Mutating a nanobody against a bacterial PilZ domain-containing protein

Target, the PilZ domain-containing protein: MTSPKEGKPRIGIVNIERRKYPRFSIDLPIEYHRVQSTVIHTGRALNASEGGLLIYLPEKMEMGQQLSLRLFFHSGSSMNTIEMTGEVMWIDIHLDMNWGDYRTGLKLIDISPEDLERLKDFLLSLTN

Starting nanobody: DVQLVESGGGLVQPGGSLRLSCAASGDDFSDYIFGWYRQAPGKQRELVATILSDGSTYYADSVKGRFTISRDNAKNTVYLQMNSLRPEDTAVYYCNAWNEEKWSADGDYWGQGTLVTVSS

In silico complex, binder last:
Amino acid sequence: MTSPKEGKPRIGIVNIERRKYPRFSIDLPIEYHRVQSTVIHTGRALNASEGGLLIYLPEKMEMGQQLSLRLFFHSGSSMNTIEMTGEVMWIDIHLDMNWGDYRTGLKLIDISPEDLERLKDFLLSLTN
Amino acid sequence: DVQLVESGGGLVQPGGSLRLSCAASGDDFSDYIFGWYRQAPGKQRELVATILSDGSTYYADSVKGRFTISRDNAKNTVYLQMNSLRPEDTAVYYCNAWNEEKWSADGDYWGQGTLVTVSS
Repeated sequence: MTSPKEGKPRIGIVNIERRKYPRFSIDLPIEYHRVQSTVIHTGRALNASEGGLLIYLPEKMEMGQQLSLRLFFHSGSSMNTIEMTGEVMWIDIHLDMNWGDYRTGLKLIDISPEDLERLKDFLLSLTN
Repeated sequence: DVQLVESGGGLVQPGGSLRLSCAASGDDFSDYIFGWYRQAPGKQRELVATILSDGSTYYADSVKGRFTISRDNAKNTVYLQMNSLRPEDTAVYYCNAWNEEKWSADGDYWGQGTLVTVSS
């Protein structure tokens, strides 16, 4: 089994993890800005769950920074957006990837009920 | 459903050490991610350390090398070992718990805080 290596976006030393809720590999563009700023930047979301995102950014954030995010995905012929606020809980340098230098873990701290349902539906559609 | 109680704060001289504890009650301690936050008078609360459910640790730049977060799943307790304390570390320290895999209408959980004063 490629075991333990397929449960996370990492290849290498097996890390045994127990997860009660699904986490999904994705590759979706995001727009984000620091909540205190109006300057919009772009990044990528590469892992998602109901409570958090794993994003890759070209810049290092500070622990605890709140970000306003827009996640884009297609459903049929329509482009959809999900808007949320996340807080940076951890930052890691990931130099051997093509997605950016700073792997950043976000806690989801605000999302409308409508967008939460869209997120859940989108994630569920990936379980096939 | 999680209650968090911090302890271990107090008065210490610059260069000294303290260990804060966060006792958690409730189910599923091992599934939670914990953070230590601090809030100095007149300032916004800031995250200083995070420990993931798998034990991985992360620190704000201002405390790297001086603070160590750890967890003991058998005792349902999270610790913050603070060494080489400076006056700017003076704050109320709060423990926080959340489950990154599941959104909750209640959000995350917070303790009441414990005061750390670093003063000559």

Both chains are numbered sequentially, without antibody numbering. Every structure and binding outcome here comes from computation, not experiment.

The site spans target strands carrying E87, M89, W90 and K107, loops around M63, G51 and R23, and the helical L116. At the start, the nanobody's L47, T50, L52 and Y58 cover the hydrophobic patch of M63, M89 and W90, while its Y37 hydrogen bonds to target E87. CDR3 lays W98 against target M89 and K107, pairs acidic residues with R19, R23 and K107, and reaches L116 with W103.

The first variant, E101D+S104P in CDR3, is predicted to strengthen binding. The shorter D101 keeps the salt bridge to target R23 and the packing on Y21, but lets go of R19. P104 grazes target G51 and L108, where serine had no stable contact. These contacts explain little, though proline may stiffen the loop. Both mutations are carried forward.

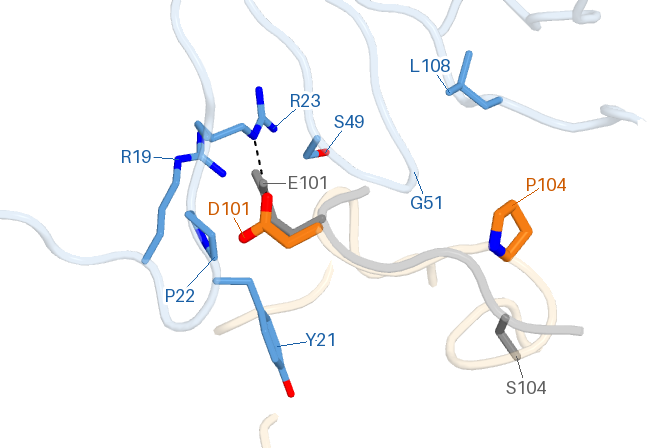
E101D+S104P near target R19, Y21, R23, G51 and L108, with old side chains gray, new ones orange and target residues blue. Only one of the repeated predictions is pictured each time, with dashes for its possible hydrogen bonds; some don't hold up in repeat predictions, and the text doesn't count them.

With N96A+D101S, predicted affinity falls. A96 loses a marginal contact with target K107, and S101 stays on Y21 but cannot form the salt bridge to R23. Lost charge pairing may contribute, although the two CDR3 changes cannot be separated. Neither is kept.

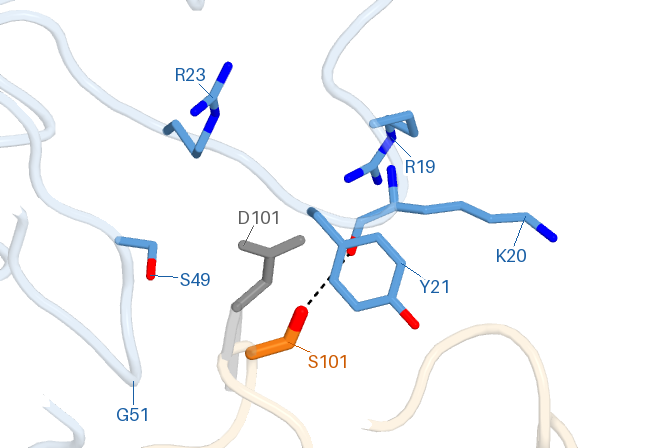
D101S beside target R19, Y21 and R23.

D31S+Y58F is predicted to be harmless, though no gain, and is set aside. In CDR1, S31 gives up a salt bridge to target K20. In CDR2, F58 loses the hydrogen bond to target D92, but its ring still covers M63, W90 and I91. Both polar contacts appear dispensable.

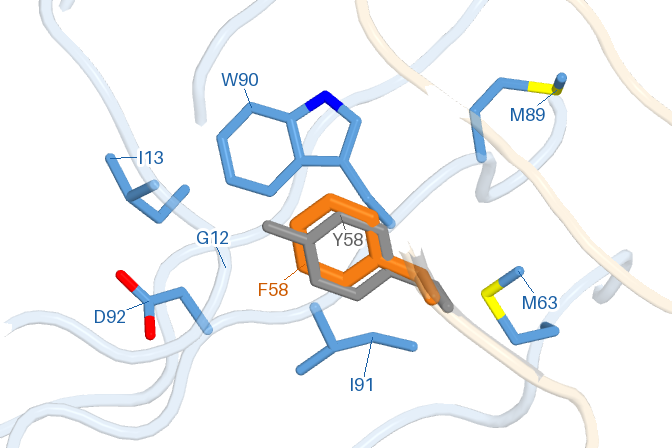
Y58F among target M63, W90, I91 and D92.

D31S+Y58N underperforms the best design so far in silico and is dropped. N58 still touches target M63 and W90 and hydrogen bonds to the I91 backbone, but no longer packs against I91 or D92. Since the previous variant also had D31S, the difference lies at position 58, where a small amide probably covers the patch less well than a ring.

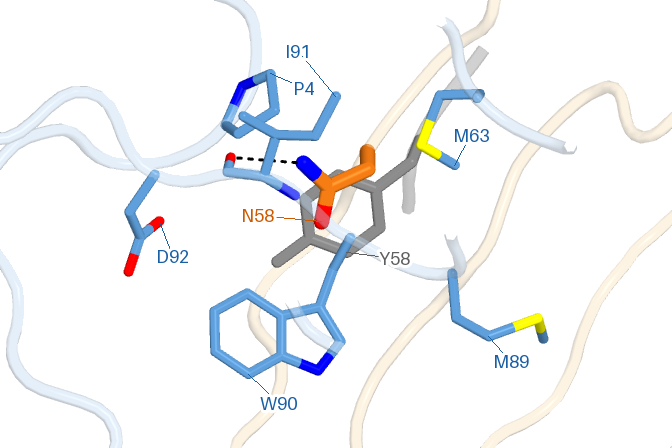
Y58N with target M63, W90, I91 and D92.

Computed binding holds steady with D28E+W103F. The longer E28 in CDR1 reaches target K20 for a new salt bridge, while F103 in CDR3 keeps I111 and L116 but loses L108 and D110. The effects may cancel, or both may be minor. Neither mutation is adopted.

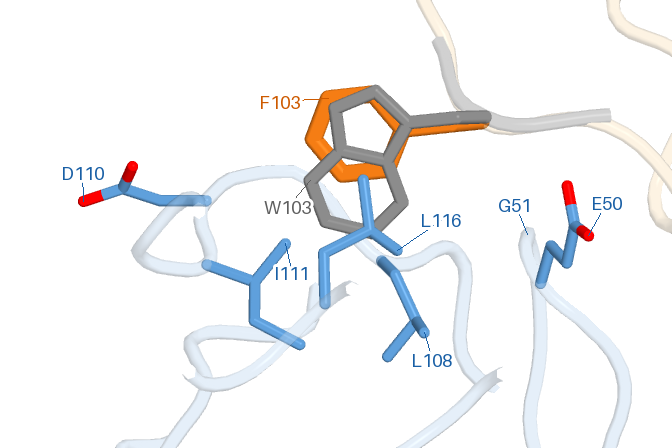
W103F near target L108, D110, I111 and L116.

S53E+E100P is predicted to be helpful and becomes the best design so far. In CDR3, P100 surrenders the salt bridge to target R23, and E53 in CDR2 forms one where serine made no lasting contact. P100 keeps the backbone hydrogen bonds to target S49 and G52 and adds one to G51, while the nanobody's W98 gains contacts with G51 and L106. Proline plausibly holds the loop in a shape suited to backbone pairing, but the credit belongs to the pair.

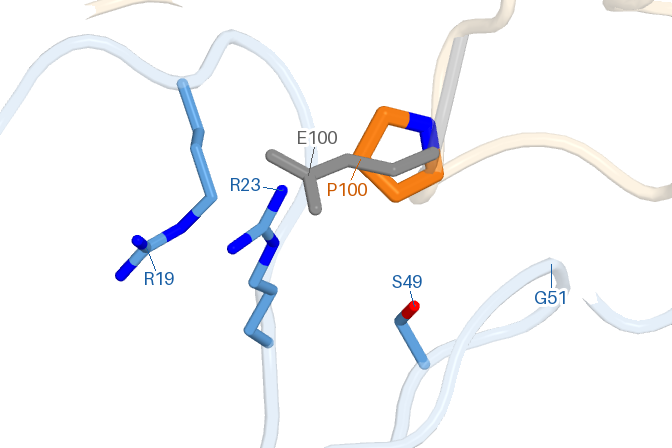
E100P alongside target R23, S49 and G51.

S30Q+D54E leaves predicted affinity about the same and is not retained. Position 30 in CDR1 has no stable contact either way, and E54 in CDR2 loses the aspartate's faint touch on target R18. Both seem peripheral, and a salt bridge appearing between the nanobody's D101 and target R19 brings no evident benefit.

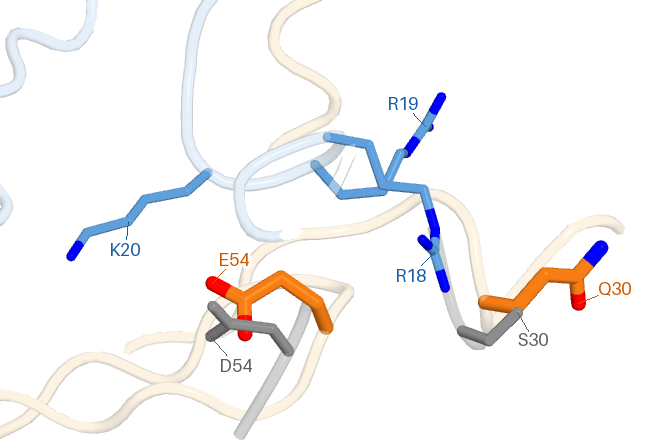
S30Q+D54E near target R18, R19 and K20.

T50V+E53W, both in CDR2, is also neutral in silico. V50 trades a hydrogen bond to the target's M89 backbone for added packing on M63. W53 replaces the R23 salt bridge with packing along target R19, K20 and Y21. New nonpolar contact may offset the lost polar bonds, and the design stays as it was.

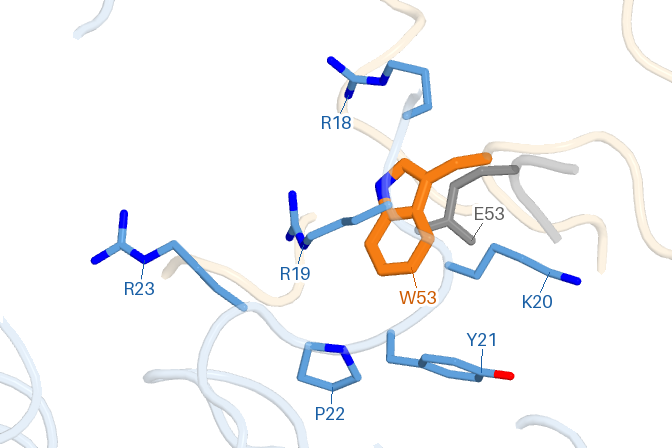
E53W beside target R19, K20, Y21 and R23.

With E53T+D101E, computed binding goes down sharply, so both are discarded. The two salt bridges to target R23 vanish: T53 makes no stable contact, and E101 has only a backbone hydrogen bond to that arginine. The nanobody shifts, its W98 leaving target G51 and L106 and its K102 losing backbone pairing with G51. Glutamate at 101 paired with R23 in the starting design, so its length alone is an unlikely explanation.

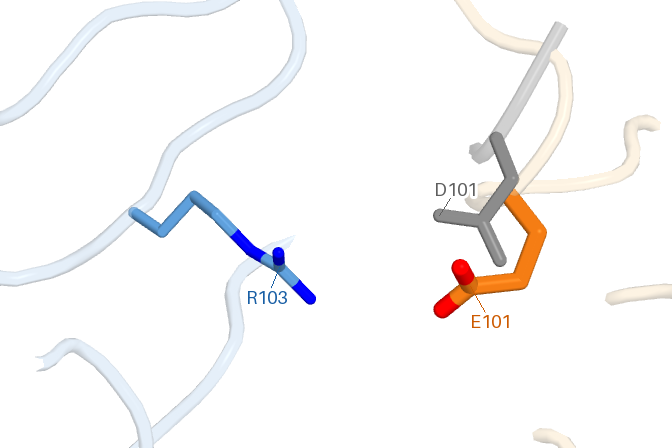
D101E and target R103, with the earlier binder superposed on the variant's pose.

Y58L+D108F is predicted to weaken binding severely and is not kept. It removes the aromatic ring from the target's M63 and W90 patch and puts a bulky hydrophobe in place of the CDR3 aspartate paired with target K107. No reliable pose emerges, so the new contacts are unknown and neither mutation can be singled out.

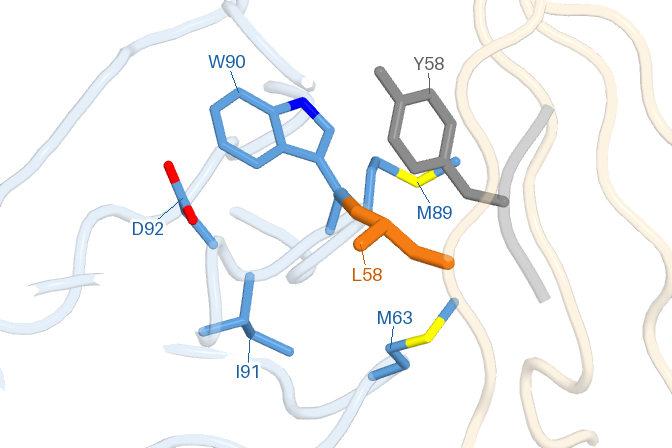
Y58L with target M63, M89, W90, I91 and D92.

Y58R+D101S makes little difference to computed binding and is left aside. R58 packs on target M63 and W90, hydrogen bonds to the I91 backbone and forms a salt bridge with D92, so a long, charged side chain can apparently stand in for the ring. S101 again loses target R23. That may be tolerable now that the nanobody's E53 can engage it, or R58 may compensate.

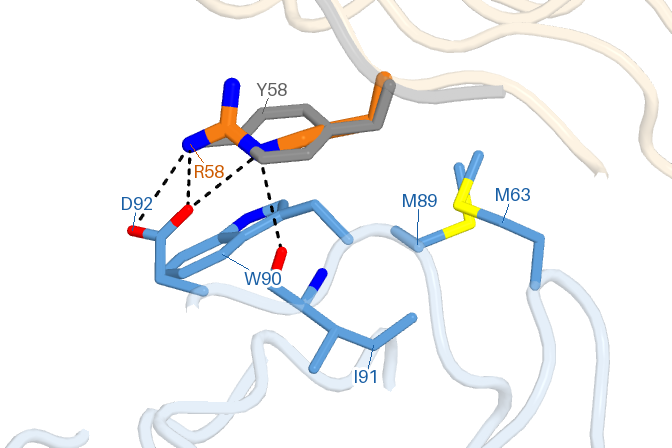
Y58R among target M63, W90, I91 and D92.

Predicted affinity falls steeply with D28T+E53T, which is also dropped. Position 28 has no stable contact before or after, while T53 loses the salt bridge to target R23. The pose moves again, separating the nanobody's W98 from target G51 and L106 and breaking its Y58 hydrogen bond to D92. Two similar results cast suspicion on threonine at 53. The missing charge cannot be the whole reason, since tryptophan was tolerated there alongside V50.

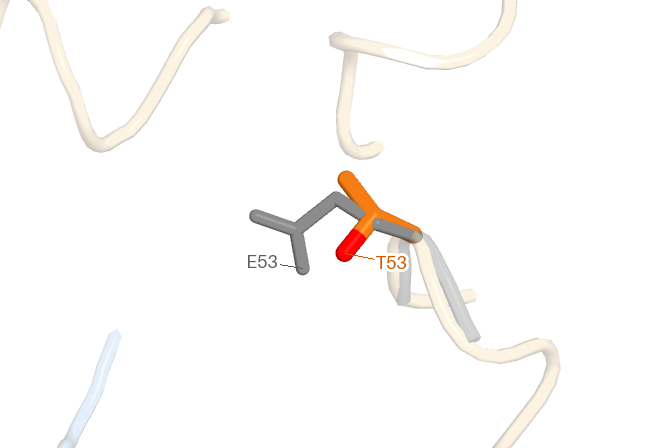
E53T, with the earlier binder superposed on the variant's pose and no target residue close enough to draw.

W103S+D108N, both in CDR3, outperforms the best design so far in silico and replaces it. W103, by now hydrogen bonding to target E50 and packing on L116, L119 and K120, becomes a serine that touches only L116. N108 loses the salt bridge to target K107 and merely brushes it. Fewer contacts do not explain a gain; perhaps the loop settles more easily without the large indole.

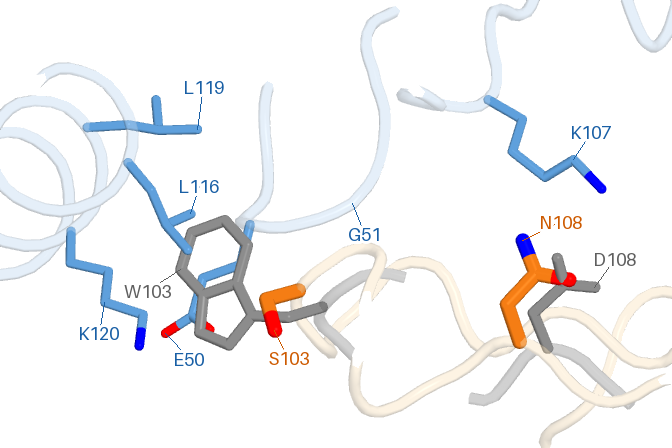
W103S+D108N near target E50, K107, L116, L119 and K120.

S103I+P104N is predicted to be harmful and is not adopted. I103 lies against the target's acidic E50 instead of L116, a poor match for a hydrocarbon side chain. N104 only skims E50, giving up proline's packing on target L108 and I111, and the nanobody's K102 loses its backbone bond to G51. Together they seem to unseat this stretch of CDR3.

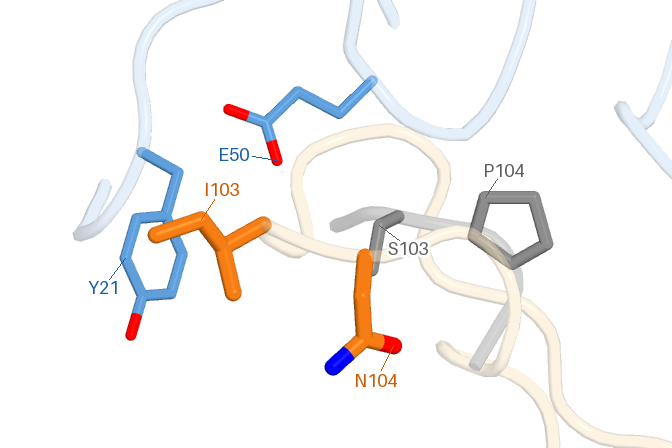
S103I+P104N near target Y21 and E50, with the earlier binder superposed on the variant's pose.

T50F+E53W brings a large fall in predicted affinity and is discarded. F50 packs on target M63 and M89 but loses the backbone hydrogen bond. W53 rests on target R19, where E53 was by now only grazing K20. The pose shifts, pulling the nanobody's L52 off W90 and its Y58 away from M63 and D92. W53 was tolerated with V50 in an earlier background, so crowding by phenylalanine is the likelier cause.

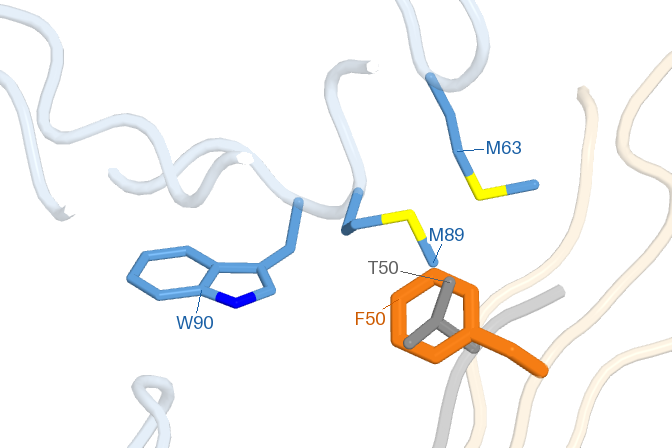
T50F against target M63, M89 and W90.

S30W+Y59W leaves computed binding essentially unchanged and is not carried forward. W30 loses serine's slight contact with target R18, and W59 in CDR2 only brushes M63, as tyrosine did. The larger rings seem to find nothing more to pack against.

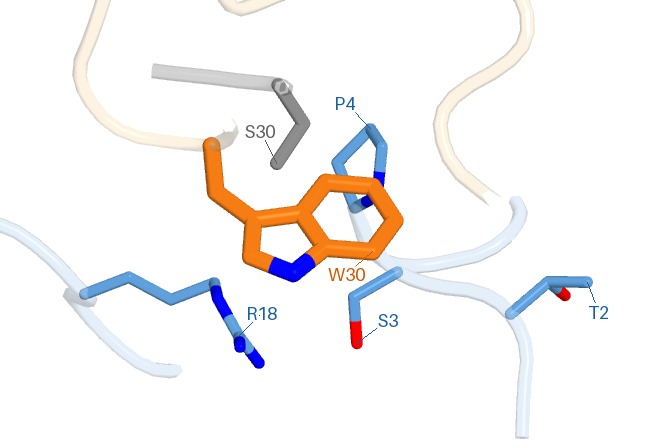
S30W near target T2, S3, P4 and R18.

The best design overall carries S53E+E100P+D101D's neighbours aside, six mutations in all: S53E+E100P+E101D+W103S+P104's proline substitution S104P+D108N. It has a confidently modelled interface and is predicted to bind far better than the start.

Final nanobody: DVQLVESGGGLVQPGGSLRLSCAASGDDFSDYIFGWYRQAPGKQRELVATILEDGSTYYADSVKGRFTISRDNAKNTVYLQMNSLRPEDTAVYYCNAWNPDKSPADGNYWGQGTLVTVSS

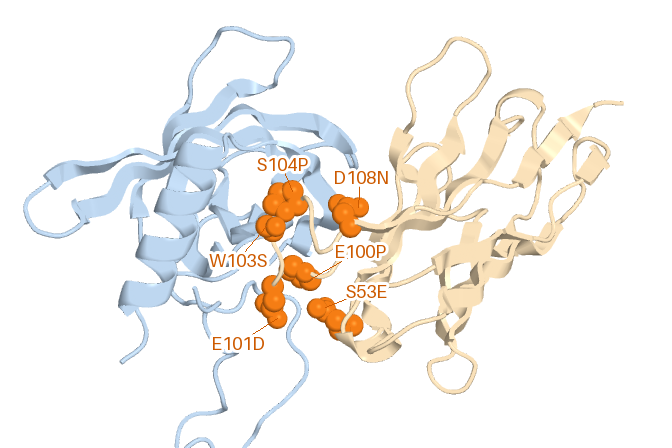
The whole final complex, with the target pale blue, the nanobody pale orange and side chains that differ from the start as orange spheres.

The predictions favor a binder that covers the target's M63, M89 and W90 patch with L47, L52, a small threonine or valine at 50, and an aromatic ring or arginine at 58. Binder Y37 and N96 supply hydrogen bonds around target E87 and K107, and W98 packs across M89, L106 and K107, although Y37, L47, L52 and W98 were never varied.

In CDR3, they favor backbone pairing with target S49 and G51, prolines at 100 and 104, an aspartate at 101 facing R23, and serine at 103 together with asparagine at 108. Glutamate is retained at 53, though it has no stable contact in the final model. They argue against threonine at 53, phenylalanine at 50, asparagine at 58, and the pairs N96A+D101S, Y58L+D108F and S103I+P104N. Extra bulk or salt bridges at the rim bring no clear predicted gain; keeping the hydrophobic patch covered and CDR3 seated against G51 appears to matter more.